Prp is a cysteine protease involved in ribosomal protein processing. The site considered here spanned a helical surface, neighbouring strands and a loop residue.

Target sequence: MIVVTMTQSSLTIDGHAARPAGVPAGNNIVCAAVSALTLTLIEGMRAVAGMRIDTEERDGRIRIGWMQMNEKGRALLDTWLIGIQNIRDSYGEITIL

Starting nanobody (VHH): EVQLVESGGGVVQPGRSLRLSCAASGFDISYYSMHWVRQAPGKGLEWIGYIDYSGKTKYNPSLKSLVTISRDDSTNTLYLQMNSLRAEDTAIYYCAKGLVGGETPEPLKYLDYWGKGTLVTVSS

Modelled complex:
């Protein structure tokens, strides 16, 4: 189960690295899709939106922090959320808070 | 868990005003767009409008002069003010959380949590 949590200054993706015992590596499609979208979001917030972004990753948790959101950054985040919903609609296993 | 609870519905006379409330829990309404949607008996869903993450509002053009959406971030509560009510405004009124914080061209597509609705009946 992946849990996405948002505050005014952060986005946290929890449970990203979890894989059930006995499940083949190919069944981690959800984790791969979330990772690709999240890396794109981080780079887009920096390079496209001009935001200063702090990132932290440990033990199946990714945290992205920022001091000030701007319009370009919000659009990138909203696009990311739409992508996360598409993954959830196809595979389940994601809660967005 | 995410919950949205509408209140303030009931029977009102034509020409009167009514204010609906939506108490949210499990998330902060200021991070997302928050929407009102209604469904009259035997009809489809009709989007009323939203307030976005920045506090900007947008309304269905057919309802724009009759409704106002606001929120109170300190109580995590969304409001719908309706004026000059008519019999055709009889409907179940739903509060809904947007998946995203900003405007989308198809708002009904991107509403990920809904309240159970509150009934408004406009009748003599």
């Amino acid at each position: 189960m992946i849990v996405v949590t948002m505050t005014q200054s952060s986005l946290t993706i929890d449970g990203h690295a979890a894989r059930p015992a006995g499940v083949p590596a190919g069944n981690n499609i959800v984790c791969a899709a979330v990772s690709a979208l999240t890396l794109t979001l981080i780079e887009g917030m920096r390079a496209v939106a001009g935001m200063r972004i702090d990132t932290e990753e440990r033990d199946g948790r990714i945290r992205i922090g920022w001091m000030q959101m701007n319009e370009k950054g919000r659009a990138l985040l909203d696009t990311w959320l739409i992508g996360i919903q598409n993954i959830r609609d196809s595979y389940g296993e994601i809660t967005i808070l | 868990e995410v919950q949205l609870v509408e209140s303030g519905g009931g029977v009102v006379q034509p020409g009167r005003s009514l204010r609906l409330s939506c108490a949210a829990s499990g998330f902060d309404i200021s991070y997302y767009s928050m929407h009102w949607v209604r469904q009259a008996p035997g009809k489809g869903l009709e989007w009323i409008g939203y307030i976005d993450y920045s506090g900007k509002t947008k309304y269905n053009p057919s309802l724009k002069s009759l409704v106002t959406i606001s929120r109170d971030d300190s109580t995590n509560t969304l409001y719908l003010q309706m004026n000059s009510l008519r019999a055709e405004d009889t409907a179940i009124y739903y509060c809904a959380k947007g998946l995203v914080g900003g405007e989308t061209p198809e708002p009904l597509k991107y509403l990920d949590y809904w309240g159970k609705g509150t009934l408004v009946t406009v009748s003599s």

Residues are numbered sequentially along each chain, not by an antibody scheme. All structures and binding effects were computed rather than measured, and may be mistaken.

Initially, binder Y31 and Y32 in CDR1 lay against target M6, T7, Q8 and L97, while Y53 in CDR2 met target R74. CDR3 covered the target's helical residues D78, L81, I82 and Q85. Each candidate was built from, and compared with, the best design so far, called the incumbent.

## Candidate 1: K109Q

K109Q in CDR3 was inferior by the score and was dropped. Lysine had only grazed target Q85, and the glutamine variant could not be placed reliably, so the contacts did not explain the loss.

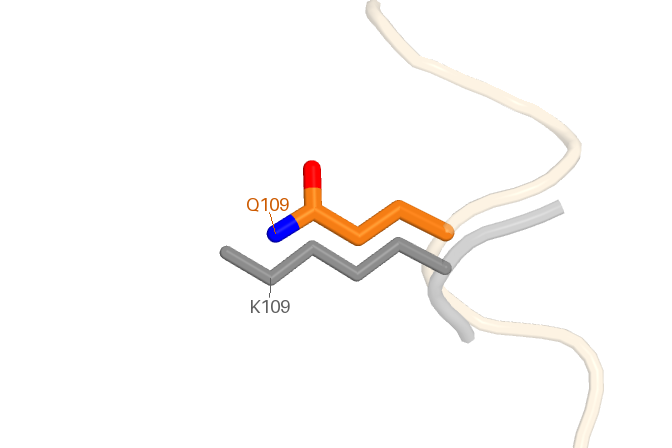
K109Q, with the old side chain gray and the new one orange; target residues, blue in other close-ups, are too distant to be drawn. These views use one predicted model apiece and draw its polar contacts as dashes; the text follows the consensus of the predictions, so the two can differ.

## Candidate 2: G101P

G101P gave a far poorer predicted binder. The backbone of this CDR3 glycine had hydrogen-bonded to target D78. No dependable pose emerged, but proline lacks an amide hydrogen and restricts the backbone, either of which could have disrupted that bond.

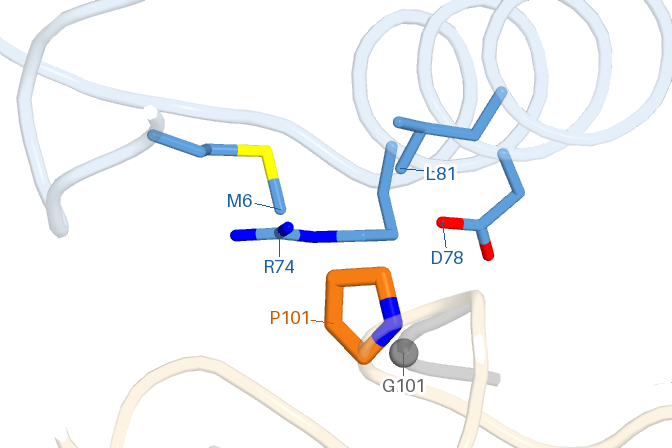
G101P beside target M6, R74, D78 and L81.

## Candidate 3: V100I

V100I in CDR3 was predicted to stabilize the complex and entered the incumbent. Valine had rested against target D78, L81 and I82, whereas isoleucine touched D78 and I82. With no new partner gained, its extra carbon may simply have filled the space beside hydrophobic I82 more snugly.

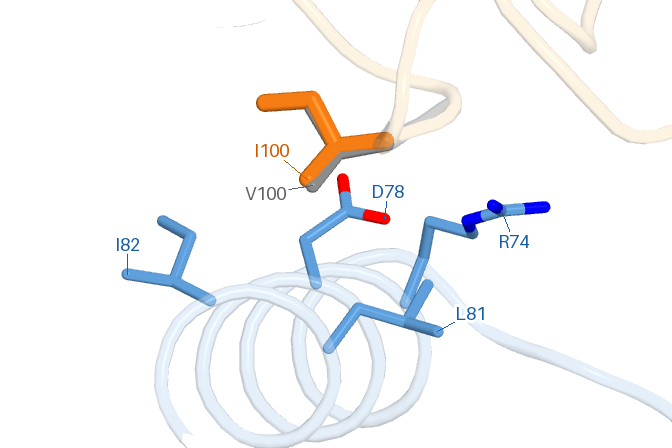
V100I among target R74, D78, L81 and I82.

## Candidate 4: Y53Q

Y53Q scored as inferior to the incumbent. The tyrosine had lain against target R74, which glutamine scarcely reached. An aromatic ring offers arginine a broad surface, and losing it without compensation probably accounted for the decline.

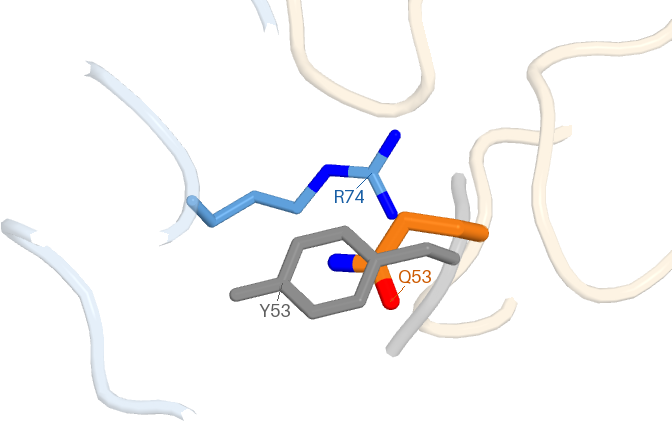
Y53Q next to target R74.

## Candidate 5: Y53W/L99N

Together, Y53W/L99N were predicted to destabilize the complex, and neither was kept. Tryptophan extended the CDR2 contact from target R74 to M69, N70 and E71. In CDR3, asparagine traded leucine's packing against target L81, I82 and Q85 for hydrogen bonding to Q85, and binder Y110 lost target I82. The lost hydrophobic contact may have outweighed the gains, though neither replacement was tested alone.

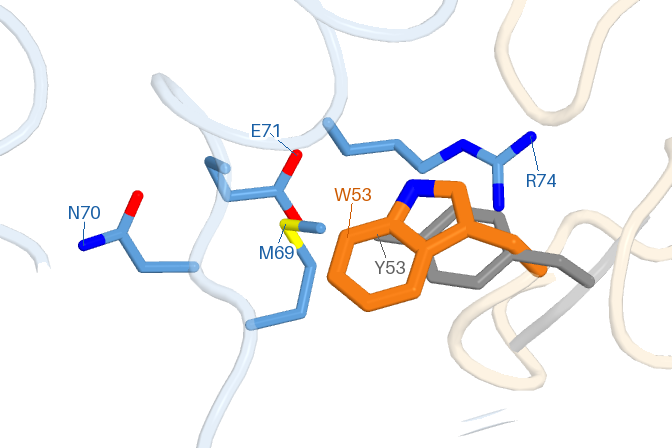
Y53W with target M69, N70, E71 and R74.

## Candidate 6: Y32I

Y32I left the score about level, so the incumbent stayed. Tyrosine had touched target M6 and hydrogen-bonded to the L97 backbone, while isoleucine only brushed M6 and R74. Binder Y31 also lost its bond to target Q8, but binder Y113 gained one to the target's I96 backbone, perhaps offsetting the losses.

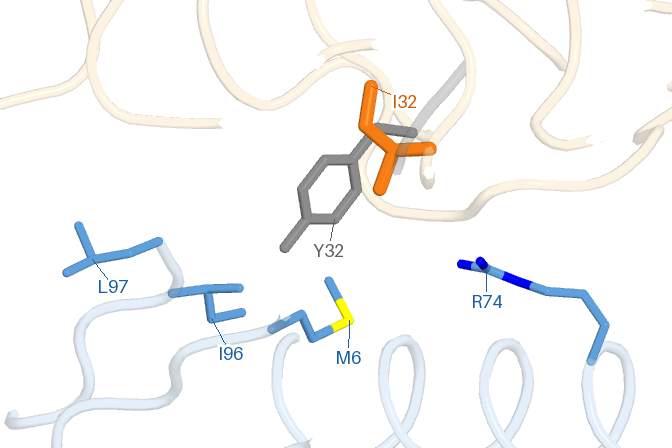
Y32I near target M6, R74, I96 and L97.

## Candidate 7: Y32F/I100V

The Y32F/I100V pair made a poorer predicted binder. Phenylalanine retained contact with target M6 but lacked the hydroxyl that had bonded to L97. Valine still met target D78 and I82. Undoing the earlier gain at binder position 100 could explain the result, leaving the effect of phenylalanine unresolved.

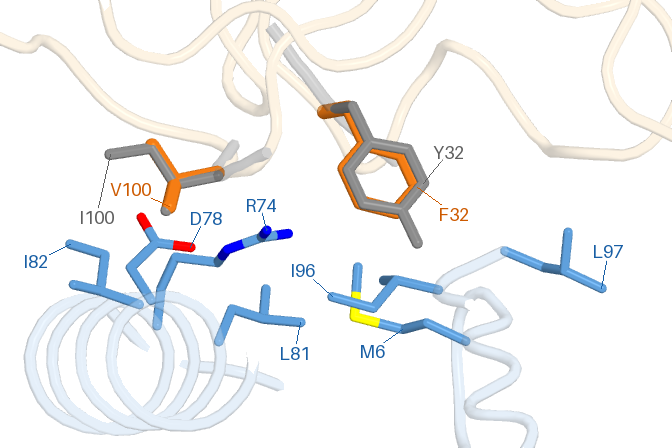
Y32F and I100V with target M6, R74, D78, L81, I82, I96 and L97.

## Candidate 8: L99W

L99W was predicted to destabilize the complex severely. Leucine had fitted against target L81, I82 and Q85, and the much larger indole may have found no room on that helical surface. Without a trustworthy model of the variant, crowding remained an inference.

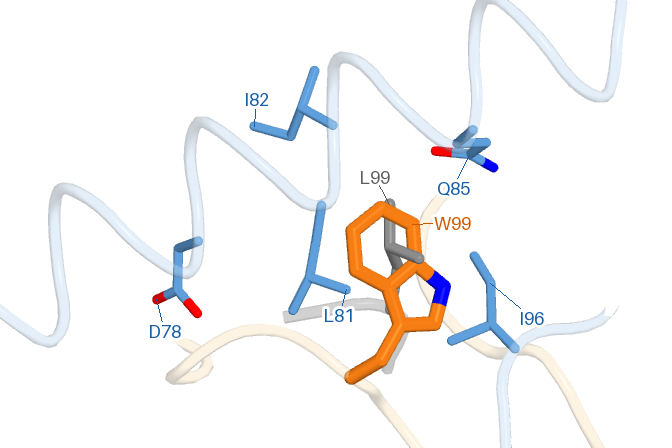
L99W amid target D78, L81, I82, Q85 and I96.

## Candidate 9: Y31D

By the score, Y31D was far inferior. Tyrosine had covered target M6, T7 and Q8, bonding to the Q8 backbone and, through its own backbone, to R74. The variant had no reliable pose. Short, charged aspartate is costly to bury and was probably ill suited to covering this strand.

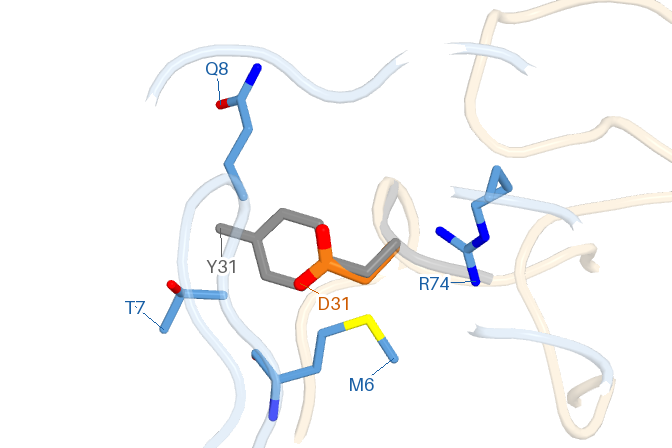
Y31D, overlaid on the earlier design's pose, with target M6, T7, Q8 and R74.

## Candidate 10: G26D/F27T/I100S

G26D/F27T/I100S produced a much poorer predicted binder, whose placement was uncertain. Small, polar serine would be expected to forfeit isoleucine's packing against target D78 and I82. Binder G26 and F27 had made no consistent target contact but might have supported the shape of CDR1, so no single cause could be assigned.

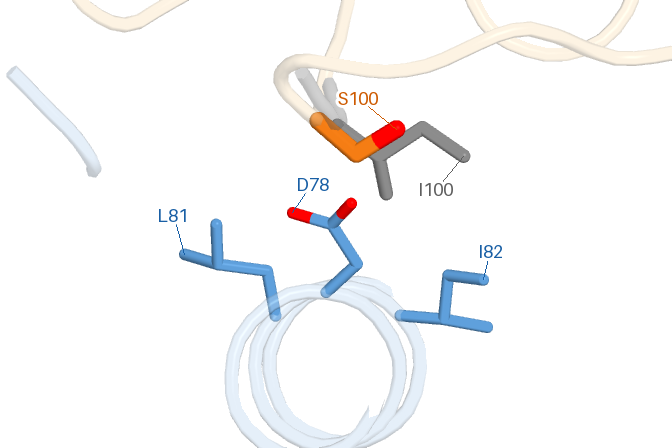
I100S beside target D78, L81 and I82.

## Candidate 11: Y31I/Y32F

Y31I/Y32F was superior by the score, and both replacements were carried forward. Isoleucine preserved the packing along target M6, T7 and Q8 and the backbone bond to R74, while phenylalanine stayed against M6. The tyrosines' bonds to the target backbone disappeared, and binder S30 gained a hydrogen bond to target Q8. Nonpolar packing apparently served here without either hydroxyl.

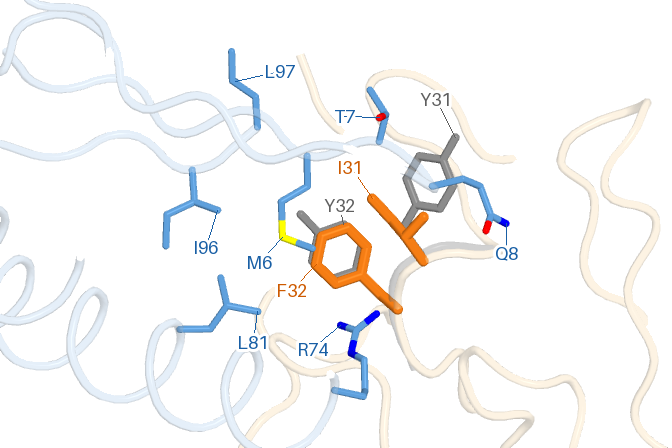
Y31I and Y32F with target M6, T7, Q8, R74, L81, I96 and L97.

## Candidate 12: I31Y/F32W/I100V

A large destabilization was predicted for I31Y/F32W/I100V. Tyrosine and valine kept their positions' packing partners, although the backbone bond to target R74 vanished. Tryptophan reached beyond target M6 to L81, I96 and L97, and binder D112 formed a salt bridge with target R88. However, binder L99 lost target L81 and I82, and binder S30 lost its bond to target Q8. The indole may have displaced the leucine, but the accompanying reversions clouded that reading.

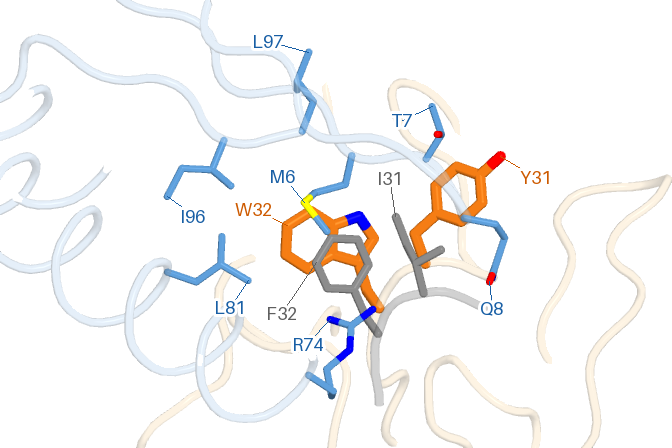
I31Y and F32W with target M6, T7, Q8, R74, L81, I96 and L97.

## Candidate 13: I31H/Y53M/G101Q

I31H/Y53M/G101Q yielded a better predicted binder and became the incumbent. Histidine gave up target Q8 and R74 but held M6 and T7 and bonded to the M6 backbone. Methionine shifted position 53 from target R74 to Q8, with packing and a backbone hydrogen bond. Glutamine preserved the backbone bond to target D78.

Elsewhere, binder F32 gained target I96 and L97, binder S30 now bonded to target Q8 through its backbone, and binder L99 lost target I82. Closer seating on the strands may have helped, though no replacement could be credited individually.

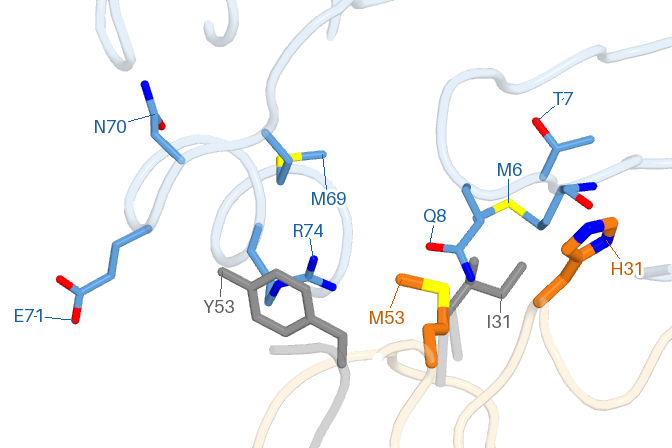
I31H and Y53M with target M6, T7, Q8, M69, N70, E71 and R74.

## Candidate 14: F32Y

F32Y proved far inferior by the score and gave no credible pose. Phenylalanine had nestled among target M6, I96 and L97, where an added hydroxyl might have been crowded or left unpaired. Earlier designs had accommodated tyrosine, so the penalty seemed to depend on the surrounding replacements.

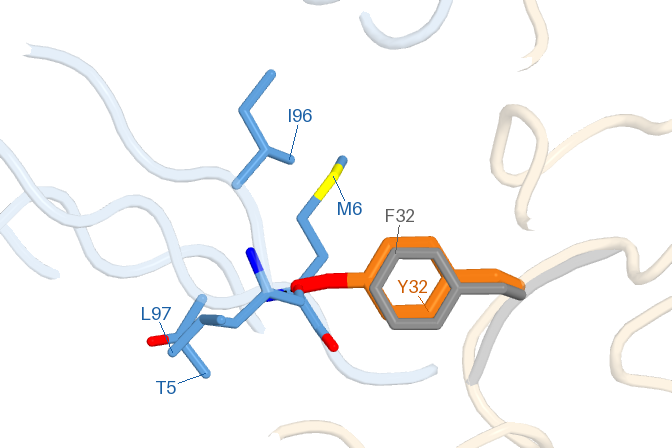
F32Y near target T5, M6, I96 and L97.

## Candidate 15: H31V

H31V was predicted to stabilize the complex and was retained. Valine surrendered histidine's bond to the target's M6 backbone but touched Q8 as well as M6 and T7. Binder L99 exchanged target L81 for I96, and the backbone of binder K109 bonded to target Q85. A compact, nonpolar side chain may have let both loops settle more favorably.

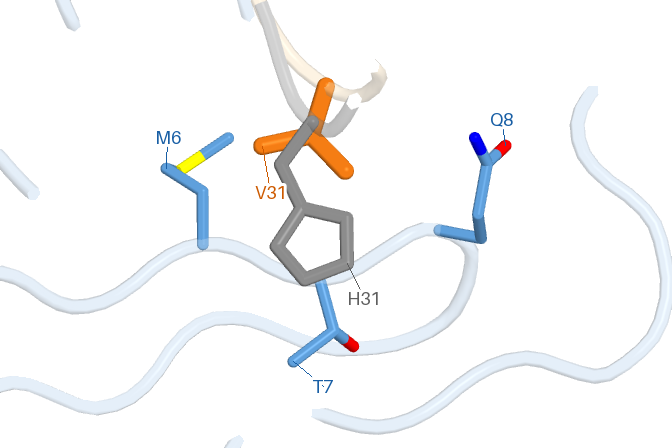
H31V alongside target M6, T7 and Q8.

## Candidate 16: F32M/I100F/D112G

With F32M/I100F/D112G, the nanobody was a far poorer predicted binder and adopted a different pose. Methionine kept only target L97 of the former ring's partners. Phenylalanine at position 100 lay on target M6, T7 and Q8 instead of D78 and I82. Glycine replaced aspartate's salt bridge to target R88 with a backbone bond. Altering several anchors at once probably undermined the original arrangement.

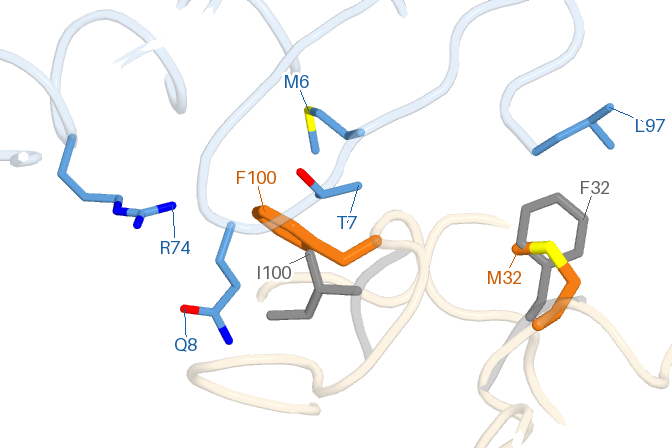
F32M and I100F, with the earlier binder overlaid on the candidate's pose, near target M6, T7, Q8, R74 and L97.

## What the predictions favored

Candidate 15 was the best design overall and a far better predicted binder than the start, from which it differed by Y31V/Y32F/Y53M/V100I/G101Q. Its interface was modelled with confidence.

Final sequence: EVQLVESGGGVVQPGRSLRLSCAASGFDISVFSMHWVRQAPGKGLEWIGYIDMSGKTKYNPSLKSLVTISRDDSTNTLYLQMNSLRAEDTAIYYCAKGLIQGETPEPLKYLDYWGKGTLVTVSS

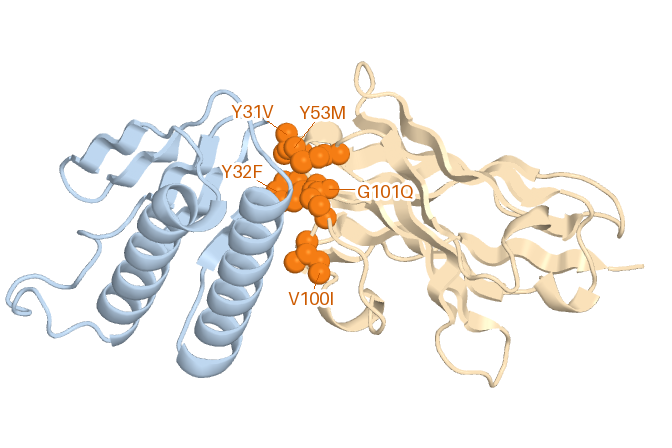
The final complex, with the target pale blue, the binder pale orange and side chains that differ from the start as orange spheres.

Along the target's strands, the predictions favored compact, nonpolar valine at binder position 31, over M6, T7 and Q8, and phenylalanine at 32, against M6, I96 and L97. Binder S30 and M53 held target Q8 through backbone bonds, although methionine was tested only in combination.

On the helical surface, they favored medium-sized aliphatic side chains: binder L99 against target Q85 and nearby I96, and binder I100 against target D78 and I82, with Y110 alongside. Binder positions 101 and 102 supplied backbone bonds to target D78, with glycine or glutamine accommodated at 101. Binder K97, K109 and D112 added polar links to target I96, Q85 and R88, respectively.

The predictions argued against aspartate at binder position 31, tyrosine at 32 in the later setting, glutamine at 53 or 109, tryptophan at 99 and proline at 101. Overall, they favored well-fitted nonpolar side chains and backbone hydrogen bonding over bulkier residues that merely touched more of the target.